# A minibinder for a Sphingomonadales DUF3168 protein

The target was a DUF3168 domain-containing protein from a Sphingomonadales bacterium, possibly a single domain of the full protein. The site was a largely helical face with a neighbouring tryptophan-bearing loop. All structures and changes in binding described here were computed, and none was checked by measurement.

Target sequence: MMDLQAAFRARLVANTTINSLTGGRVAWGGRPQGTALPAIVLTKAAPGQDWTHGGTDGLIRPWVQFDIWSATYPSGAAIAVAVQSEMQRLTDVTAGGWVFKAPGELVGDQWPGPEDLPGGGTAYRVIQDYRFWAQPA

Starting minibinder, 79 residues: DDDDEEEMERRFREMLRSGEISALERRIRRAFRNAGMSPETIDDIVAQIFAALARLADDPRSSELRLVFRVLRAVIESH

Predicted starting complex, target first:
Amino acid sequence: MMDLQAAFRARLVANTTINSLTGGRVAWGGRPQGTALPAIVLTKAAPGQDWTHGGTDGLIRPWVQFDIWSATYPSGAAIAVAVQSEMQRLTDVTAGGWVFKAPGELVGDQWPGPEDLPGGGTAYRVIQDYRFWAQPA
Amino acid sequence: DDDDEEEMERRFREMLRSGEISALERRIRRAFRNAGMSPETIDDIVAQIFAALARLADDPRSSELRLVFRVLRAVIESH
Repeated sequence: MMDLQAAFRARLVANTTINSLTGGRVAWGGRPQGTALPAIVLTKAAPGQDWTHGGTDGLIRPWVQFDIWSATYPSGAAIAVAVQSEMQRLTDVTAGGWVFKAPGELVGDQWPGPEDLPGGGTAYRVIQDYRFWAQPA
Repeated sequence: DDDDEEEMERRFREMLRSGEISALERRIRRAFRNAGMSPETIDDIVAQIFAALARLADDPRSSELRLVFRVLRAVIESH
């Protein structure tokens, strides 16, 4: 059984649309530096989230932020649509020894303006927050 | 801004009612093709977009769809 973060990433890259749009560049952690675009950076959306053992049967409710980086608006928008479609599926998803209970809930979104890159060019961001239930399979 | 988002939603709802869906689909596909997406990826994401559009017609949870259409429309019209 993978840890929850690894399992969640595995779920996302198993979605062929997300994988194709991002080139598999889905990662937990900080802002991608030197990372090719487009990419998704995943973080815990609120500090102090406890993803260790939860209540009955290990059920927990993560709150995850997707920070979607892209070189163009169409690419970022497409990734946001694909992420929302995956997270709001009507069926549970099993990945990495975890069951992700359907559906996930979009609880926030931000569309900040483009950012100039130090080496030239522009990066676009879409920030989406999701909450969902998960438990060990 | 909020006024732009409401106008974009109104325009998209009018496009749905008028039956201009084929023209919208072609413009979206062109934008994705110009962004370098493969035909298979374009088919998948276009299907997801139009599934969301179908829910707008039957389920007016417009805020999430409005944001998606706002970005896609702005990019499509600018290209």

In the starting model, binder Phe32 on helix 2 rested on target Pro74 and Ala78, and the loop residue Met37 lay beside it. Binder helix 3 presented Ile45 and Ile49 to target Val81, while helix 4 brought Leu67 and Val71 against target Trp111. Every edit was made in the binder, and each mutant was compared with the parent sequence, meaning the best design at that point.

## The binder loop and the helices around it

If Met37Pro, Gln48His, Leu67Asn and Val71Ile went ahead together, the parent sequence was predicted to remain the better binder. Binder Met37 had covered target Leu21, Ser75 and Ala78, and Gln48 had hydrogen-bonded to target Thr17. Binder Leu67 and Val71 had both leaned on target Trp111. The mutant could not be placed reliably, so its contacts were unknown. Putting a polar amide against the tryptophan ring may have hurt, but no single edit could be blamed.

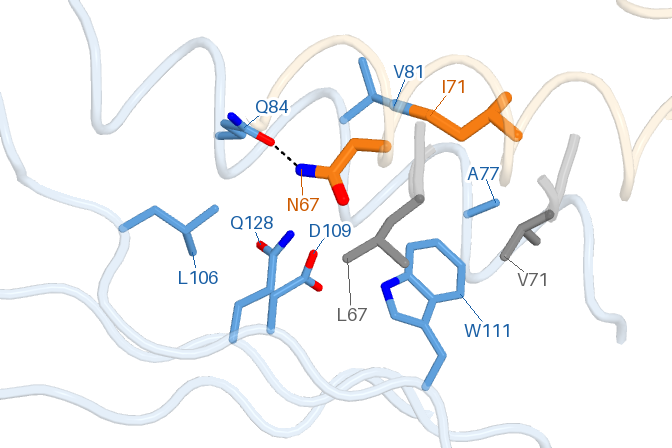
Leu67Asn and Val71Ile near target Ala77, Val81 and Trp111, with old side chains in gray, new ones in orange and target residues in blue. In every panel, a dashed line is a polar contact in that particular model; the text goes by what most predictions agree on, which may be fewer bonds.

The Ala35Val and Met37His mutant, modelled with the target, was seemingly a weaker binder than the parent sequence. Ala35, on binder helix 2, had only grazed target Thr72, whereas Met37 had filled the space beside target Leu21. No dependable complex emerged. Histidine is more polar and less pliable than methionine and may have suited that greasy patch poorly, although valine could also have strained the helix.

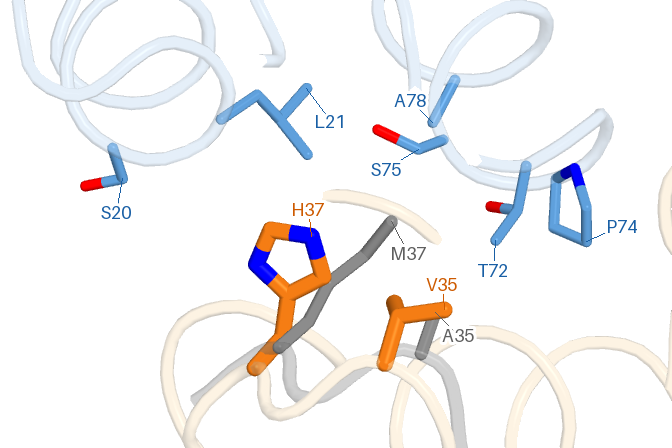
Met37His and Ala35Val, laid onto the parent's pose, near target Leu21, Thr72, Ser75 and Ala78.

## Binder helix 3 and target Val81

The mutant carrying Ala35Pro, Asp44Glu, Ile45Tyr and Val71Leu, set against the parent sequence, was predicted to be a weaker binder. Binder Ile45 had nestled among target Thr17, Ala78, Val81 and Ala82, with Asp44 just brushing Thr17. The new binding mode was uncertain. Tyrosine may have been too large for this shallow hollow, and proline, which lacks a backbone NH, may have disrupted binder helix 2.

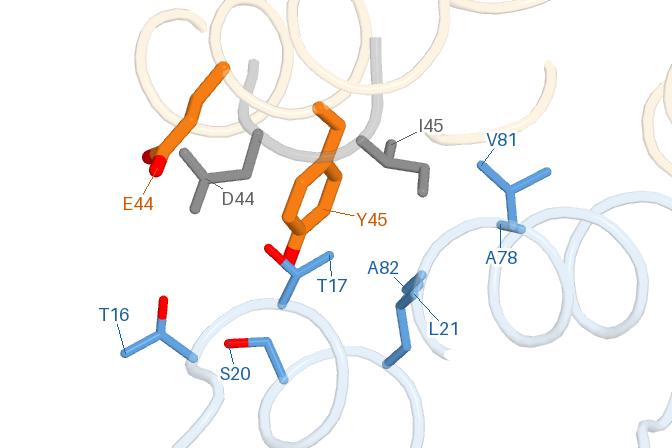
Ile45Tyr and Asp44Glu, superimposed on the parent's pose, near target Thr17, Ala78, Val81 and Ala82.

The Ile45Arg mutant was predicted to bind less avidly than the parent sequence. It gave no trustworthy pose, but here the edit stood alone. Target Ala78, Val81 and Ala82 offered hydrocarbon and no counter-charge, so the likely inference was that a long, charged side chain could not reproduce the compact fit of isoleucine.

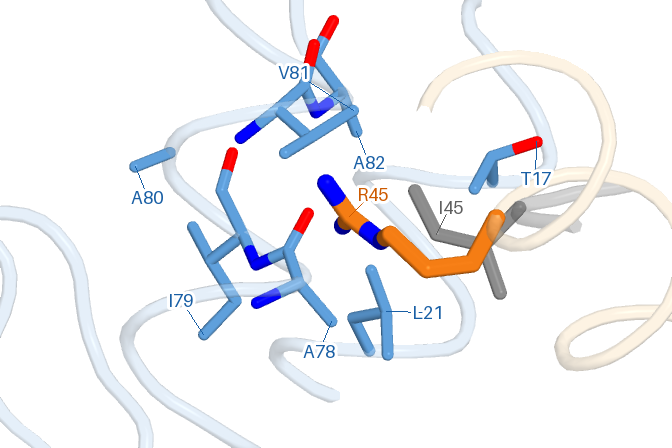
Ile45Arg, placed on the parent's pose, among target Thr17, Leu21, Ala78, Val81 and Ala82.

If Ile49Val was made, binding was expected to be poorer. Binder Ile49, one helical turn beyond Ile45, had pressed against target Val81, and the mutant's position on the target was unresolved. Valine keeps the branching and nonpolar character of isoleucine but is one carbon shorter. That extra reach probably mattered, either for meeting the target or for packing the binder's own helices.

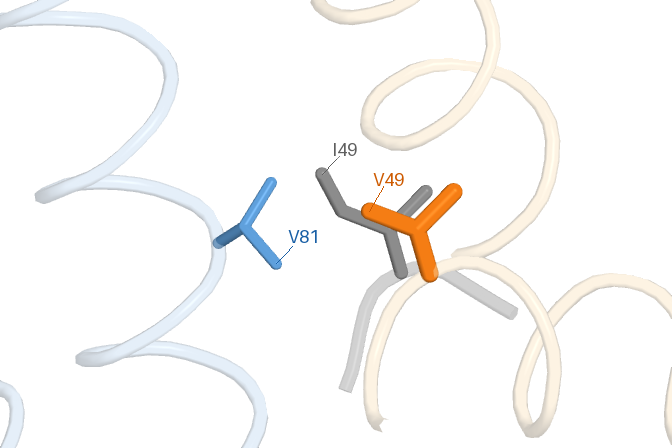
Ile49Val beside target Val81.

## The edges of the interface

The thing to know about Ala35Gln with Met37Ser was that the pair weakened the predicted interaction. No credible pose was obtained. Serine is too small and polar to replace the cover that binder Met37 gave target Leu21 and Ala78, which suggested a need for nonpolar bulk in the loop. The part played by glutamine, near target Thr72, could not be separated out.

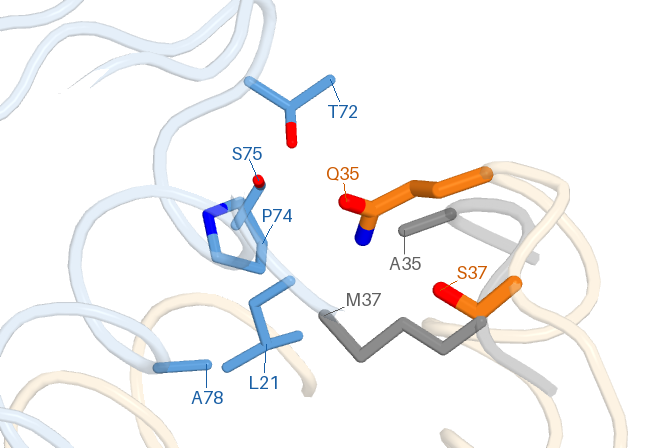
Ala35Gln and Met37Ser near target Leu21, Thr72, Pro74, Ser75 and Ala78.

If Ala35Val, Asp44Gly, Glu64Ser and Leu67Met went ahead, the parent sequence was predicted to keep its advantage, and it was retained. Binder Ala35, Asp44 and Glu64 had made only glancing contacts, the last with target Gln84 and Gln88, while Leu67 had sat on target Trp111. The mutant had no well-defined pose. Glycine may have loosened helix 3, and flexible methionine may have packed less firmly than leucine, but the old contacts did not settle the cause.

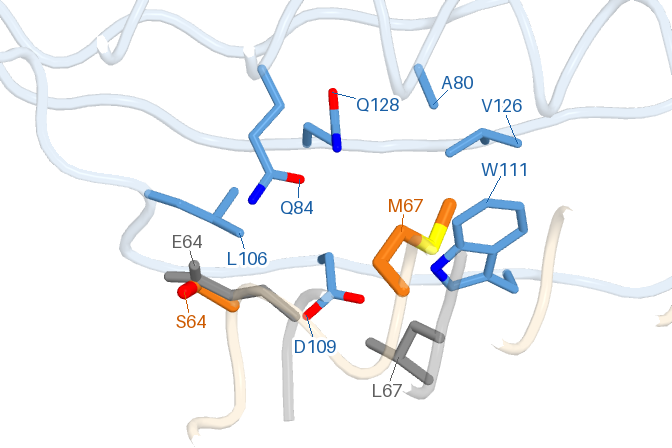
Leu67Met and Glu64Ser, overlaid on the parent's pose, near target Gln84, Leu106, Asp109 and Trp111.

## Binder helix 4 and target Trp111

The Leu67Phe mutant, modelled in complex, was seemingly a far stronger binder, and it became the parent sequence. Leucine had packed only against target Trp111. Phenylalanine kept that contact and also reached target Ala80, Gln84, Leu106, Asp109 and Gln128, spanning the recess between the target's helix and strands. A broad, rigid, nonpolar ring apparently filled space that leucine had left open. Elsewhere, binder Gln48 gained contact with target Val81 and binder Ala74 with target Trp111, while binder Thr41 lost its hydrogen bond to target Ser20.

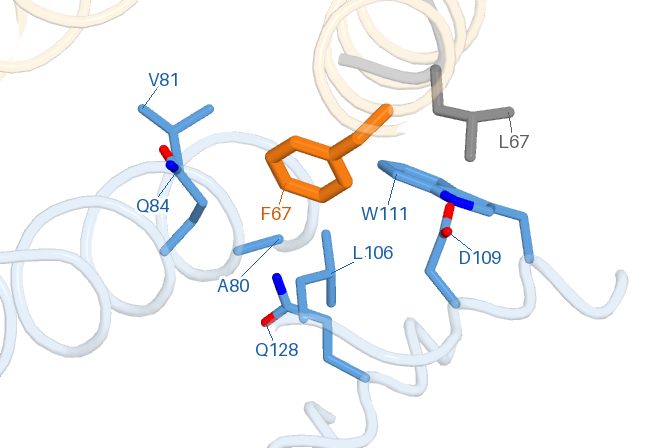
Leu67Phe among target Ala80, Gln84, Leu106, Asp109, Trp111 and Gln128.

The mutant combining Phe32Tyr, Ile45Leu, Arg70His and Val71Glu, set against the new parent sequence, was computed to be a much weaker binder. Binder Arg70 had formed a salt bridge with target Asp109, and Val71 had sat between target Val81 and Trp111. The complex could not be modelled with confidence. Histidine, shorter and mostly neutral, would struggle to keep the bridge, and glutamate would put a charge on a nonpolar surface. The other edits altered side chains resting on target Ala78 and could also have contributed.

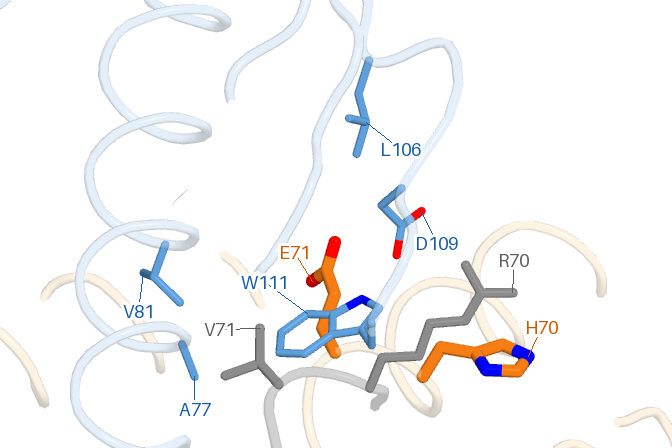
Val71Glu and Arg70His, laid onto the parent's pose, near target Val81, Asp109 and Trp111.

The Ala31Arg, Glu64Tyr, Val71Thr and Val75Leu mutant was predicted to bind far less avidly than the parent sequence. Binder Ala31 and Val75 had skimmed target Pro74, and Glu64 had skimmed target Gln88. All were enlarged, and no reliable pose resulted. Crowding at the rim was one possible cause. Another was threonine, which resembles valine in shape but would bring a hydroxyl against target Val81 and Trp111.

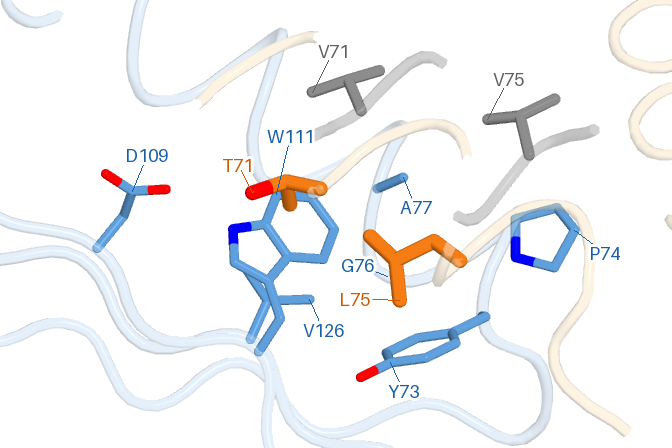
Val71Thr and Val75Leu, superimposed on the parent's pose, near target Tyr73, Pro74, Ala77 and Trp111.

## Binder positions 37 and 67

If Ser18Ala and Met37Leu were made, binding was expected to be better, and both edits were carried into the parent sequence. Binder position 18, on helix 1, had no lasting target contact before or after. In the loop, methionine had touched target Leu21 and Ala78, and leucine touched Leu21 and Ser75. This exchange did not by itself explain the gain. Leucine may have supplied nonpolar cover with less flexibility, or alanine may have steadied its helix.

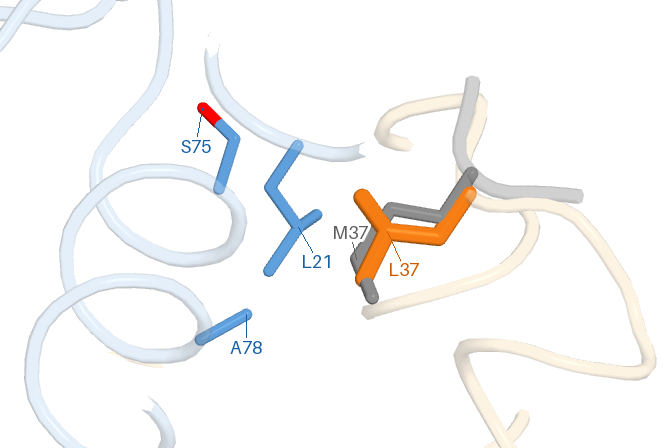
Met37Leu beside target Leu21, Ser75 and Ala78.

The thing to know about Asp44Thr, Phe67Leu, Ala74Val and His79Leu was that together they weakened the modelled interaction. Binder Leu67 held target Gln84, Leu106 and Trp111 but gave up Ala80, Val81, Asp109 and Gln128. Binder Thr44 touched target Thr17 without the aspartate's hydrogen bond, and Arg70 stopped packing against target Asp109. Binder Val74 kept alanine's partners, and position 79 stayed clear of the target. New contacts from binder Ser63 to the backbone of target Leu106, and from binder Val71 to target Ala77, did not compensate. Given the earlier single edit, losing the ring was the likeliest cause.

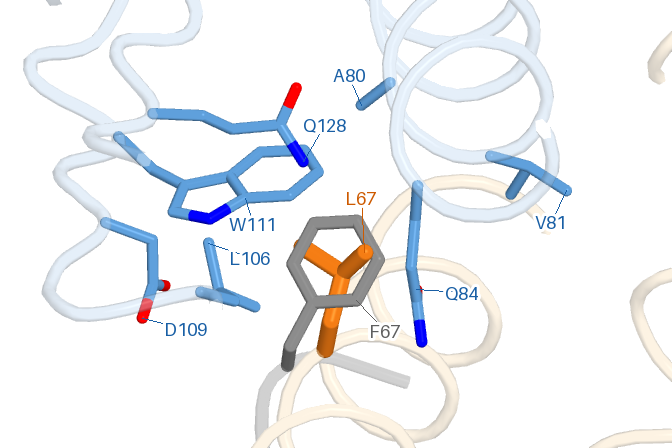
Phe67Leu among target Ala80, Val81, Gln84, Leu106, Asp109, Trp111 and Gln128.

If Leu37Lys, Ile45Thr, Phe67Ile and Ala74Val went ahead, the parent sequence was predicted to be the better binder by a wide margin. The mutant yielded no convincing complex. It placed a charge beside target Leu21, a hydroxyl beside target Val81 and a smaller, branched side chain in the recess by target Trp111. Any of these could have eroded the nonpolar packing, and the effect of binder Val74 could not be distinguished.

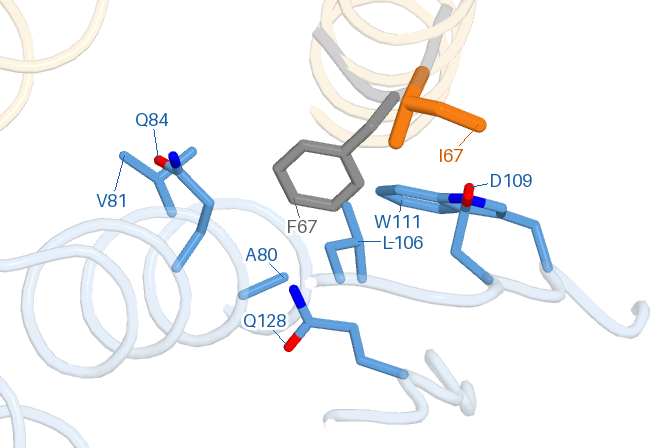
Phe67Ile, placed on the parent's pose, near target Ala80, Gln84, Leu106 and Trp111.

## Along binder helix 4

The Phe67His and Arg70Lys mutant, modelled with the target, was seemingly a much weaker binder. Binder His67 hydrogen-bonded to target Gln84, Asp109 and Gln128 but no longer packed on Val81 or Trp111. Binder Lys70 still touched target Trp111, but exchanged the salt bridge with Asp109 for a hydrogen bond to its backbone. Burying polar groups costs their interactions with water, so the new bonds probably could not repay the lost packing and charge pairing.

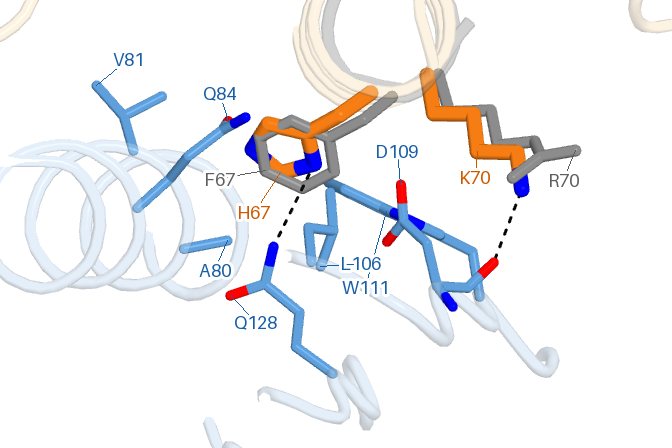
Phe67His and Arg70Lys near target Gln84, Asp109, Trp111 and Gln128.

The Val71Leu and Ala74Leu mutant, set against the parent sequence, was predicted to be a far weaker binder. Binder Leu71 met target Ala77 instead of Val81 and Trp111, and binder Leu74 kept target Tyr73 but lost Trp111. Binder Phe67 also drew away from target Leu106 and Gln128, and Arg70 stopped packing against target Asp109. The longer side chains seemed to have shifted helix 4 out of its close fit.

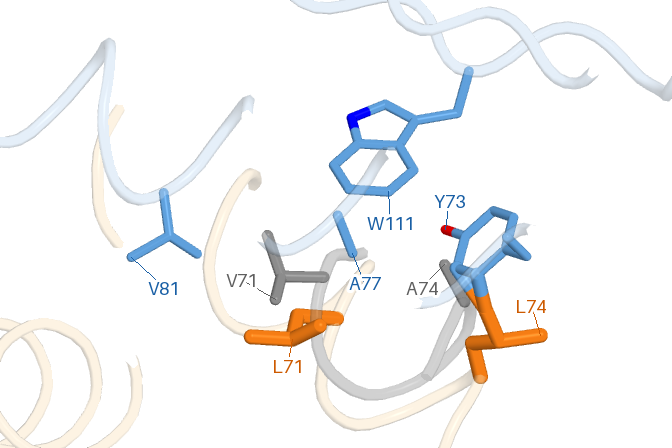
Val71Leu and Ala74Leu near target Tyr73, Ala77, Val81 and Trp111.

The Ala31Gly, Asn34Gln, Val68Tyr and Ala74Val mutant was predicted to bind more avidly than the parent sequence, and all its edits were kept. Binder Val68 had made no consistent target contact, whereas tyrosine reached target Val81 and Gln84. Binder Val74 held target Tyr73 and Trp111 as alanine had, Gly31 still only grazed target Pro74, and Gln34 stayed away. Binder Val75 gained packing on target Pro74, while Ile45 lost target Ala82. The added aromatic surface was the most plausible source of the gain, although it was never tested alone.

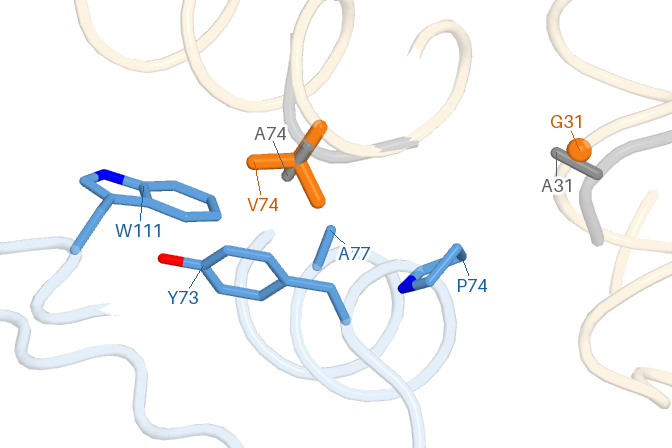
Ala74Val and Ala31Gly near target Tyr73, Pro74, Ala77 and Trp111.

## The whole interface

That last mutant was the best design overall, with a confidently modelled interface and far better predicted binding than the start. It carried Ser18Ala, Ala31Gly, Asn34Gln, Met37Leu, Leu67Phe, Val68Tyr and Ala74Val.

Final sequence: DDDDEEEMERRFREMLRAGEISALERRIRRGFRQAGLSPETIDDIVAQIFAALARLADDPRSSELRFYFRVLRVVIESH

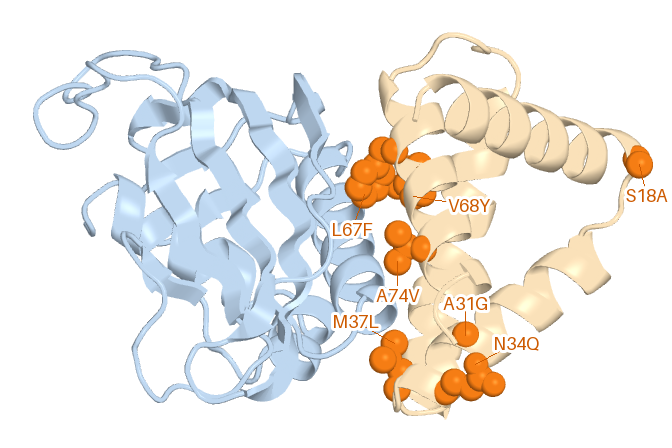
The final complex, with the target in pale blue, the binder in pale orange and side chains that differ from the start as orange spheres.

Above all, the predictions favored phenylalanine at binder position 67, filling the recess lined by target Ala80, Gln84, Leu106 and Trp111. Single edits also supported isoleucine at binder positions 45 and 49, against target Val81.

Combined edits gave less certain support to leucine at binder position 37 on target Leu21, tyrosine at 68 over target Val81 and Gln84, and arginine at 70 paired with target Asp109. Beside target Trp111, the preferred designs had valine at binder position 71 and alanine or valine at 74. Binder Phe32 remained on target Pro74 and Ala78, with hydrogen bonds from binder Asp44, Gln48 and Glu64 around the rim.

The predictions argued against polar or charged side chains at binder positions 37, 45, 67 and 71, against shortening position 49, and against extra length at 71 and 74 together. They favored closely fitted nonpolar side chains in the centre, with polar contacts left to the edges.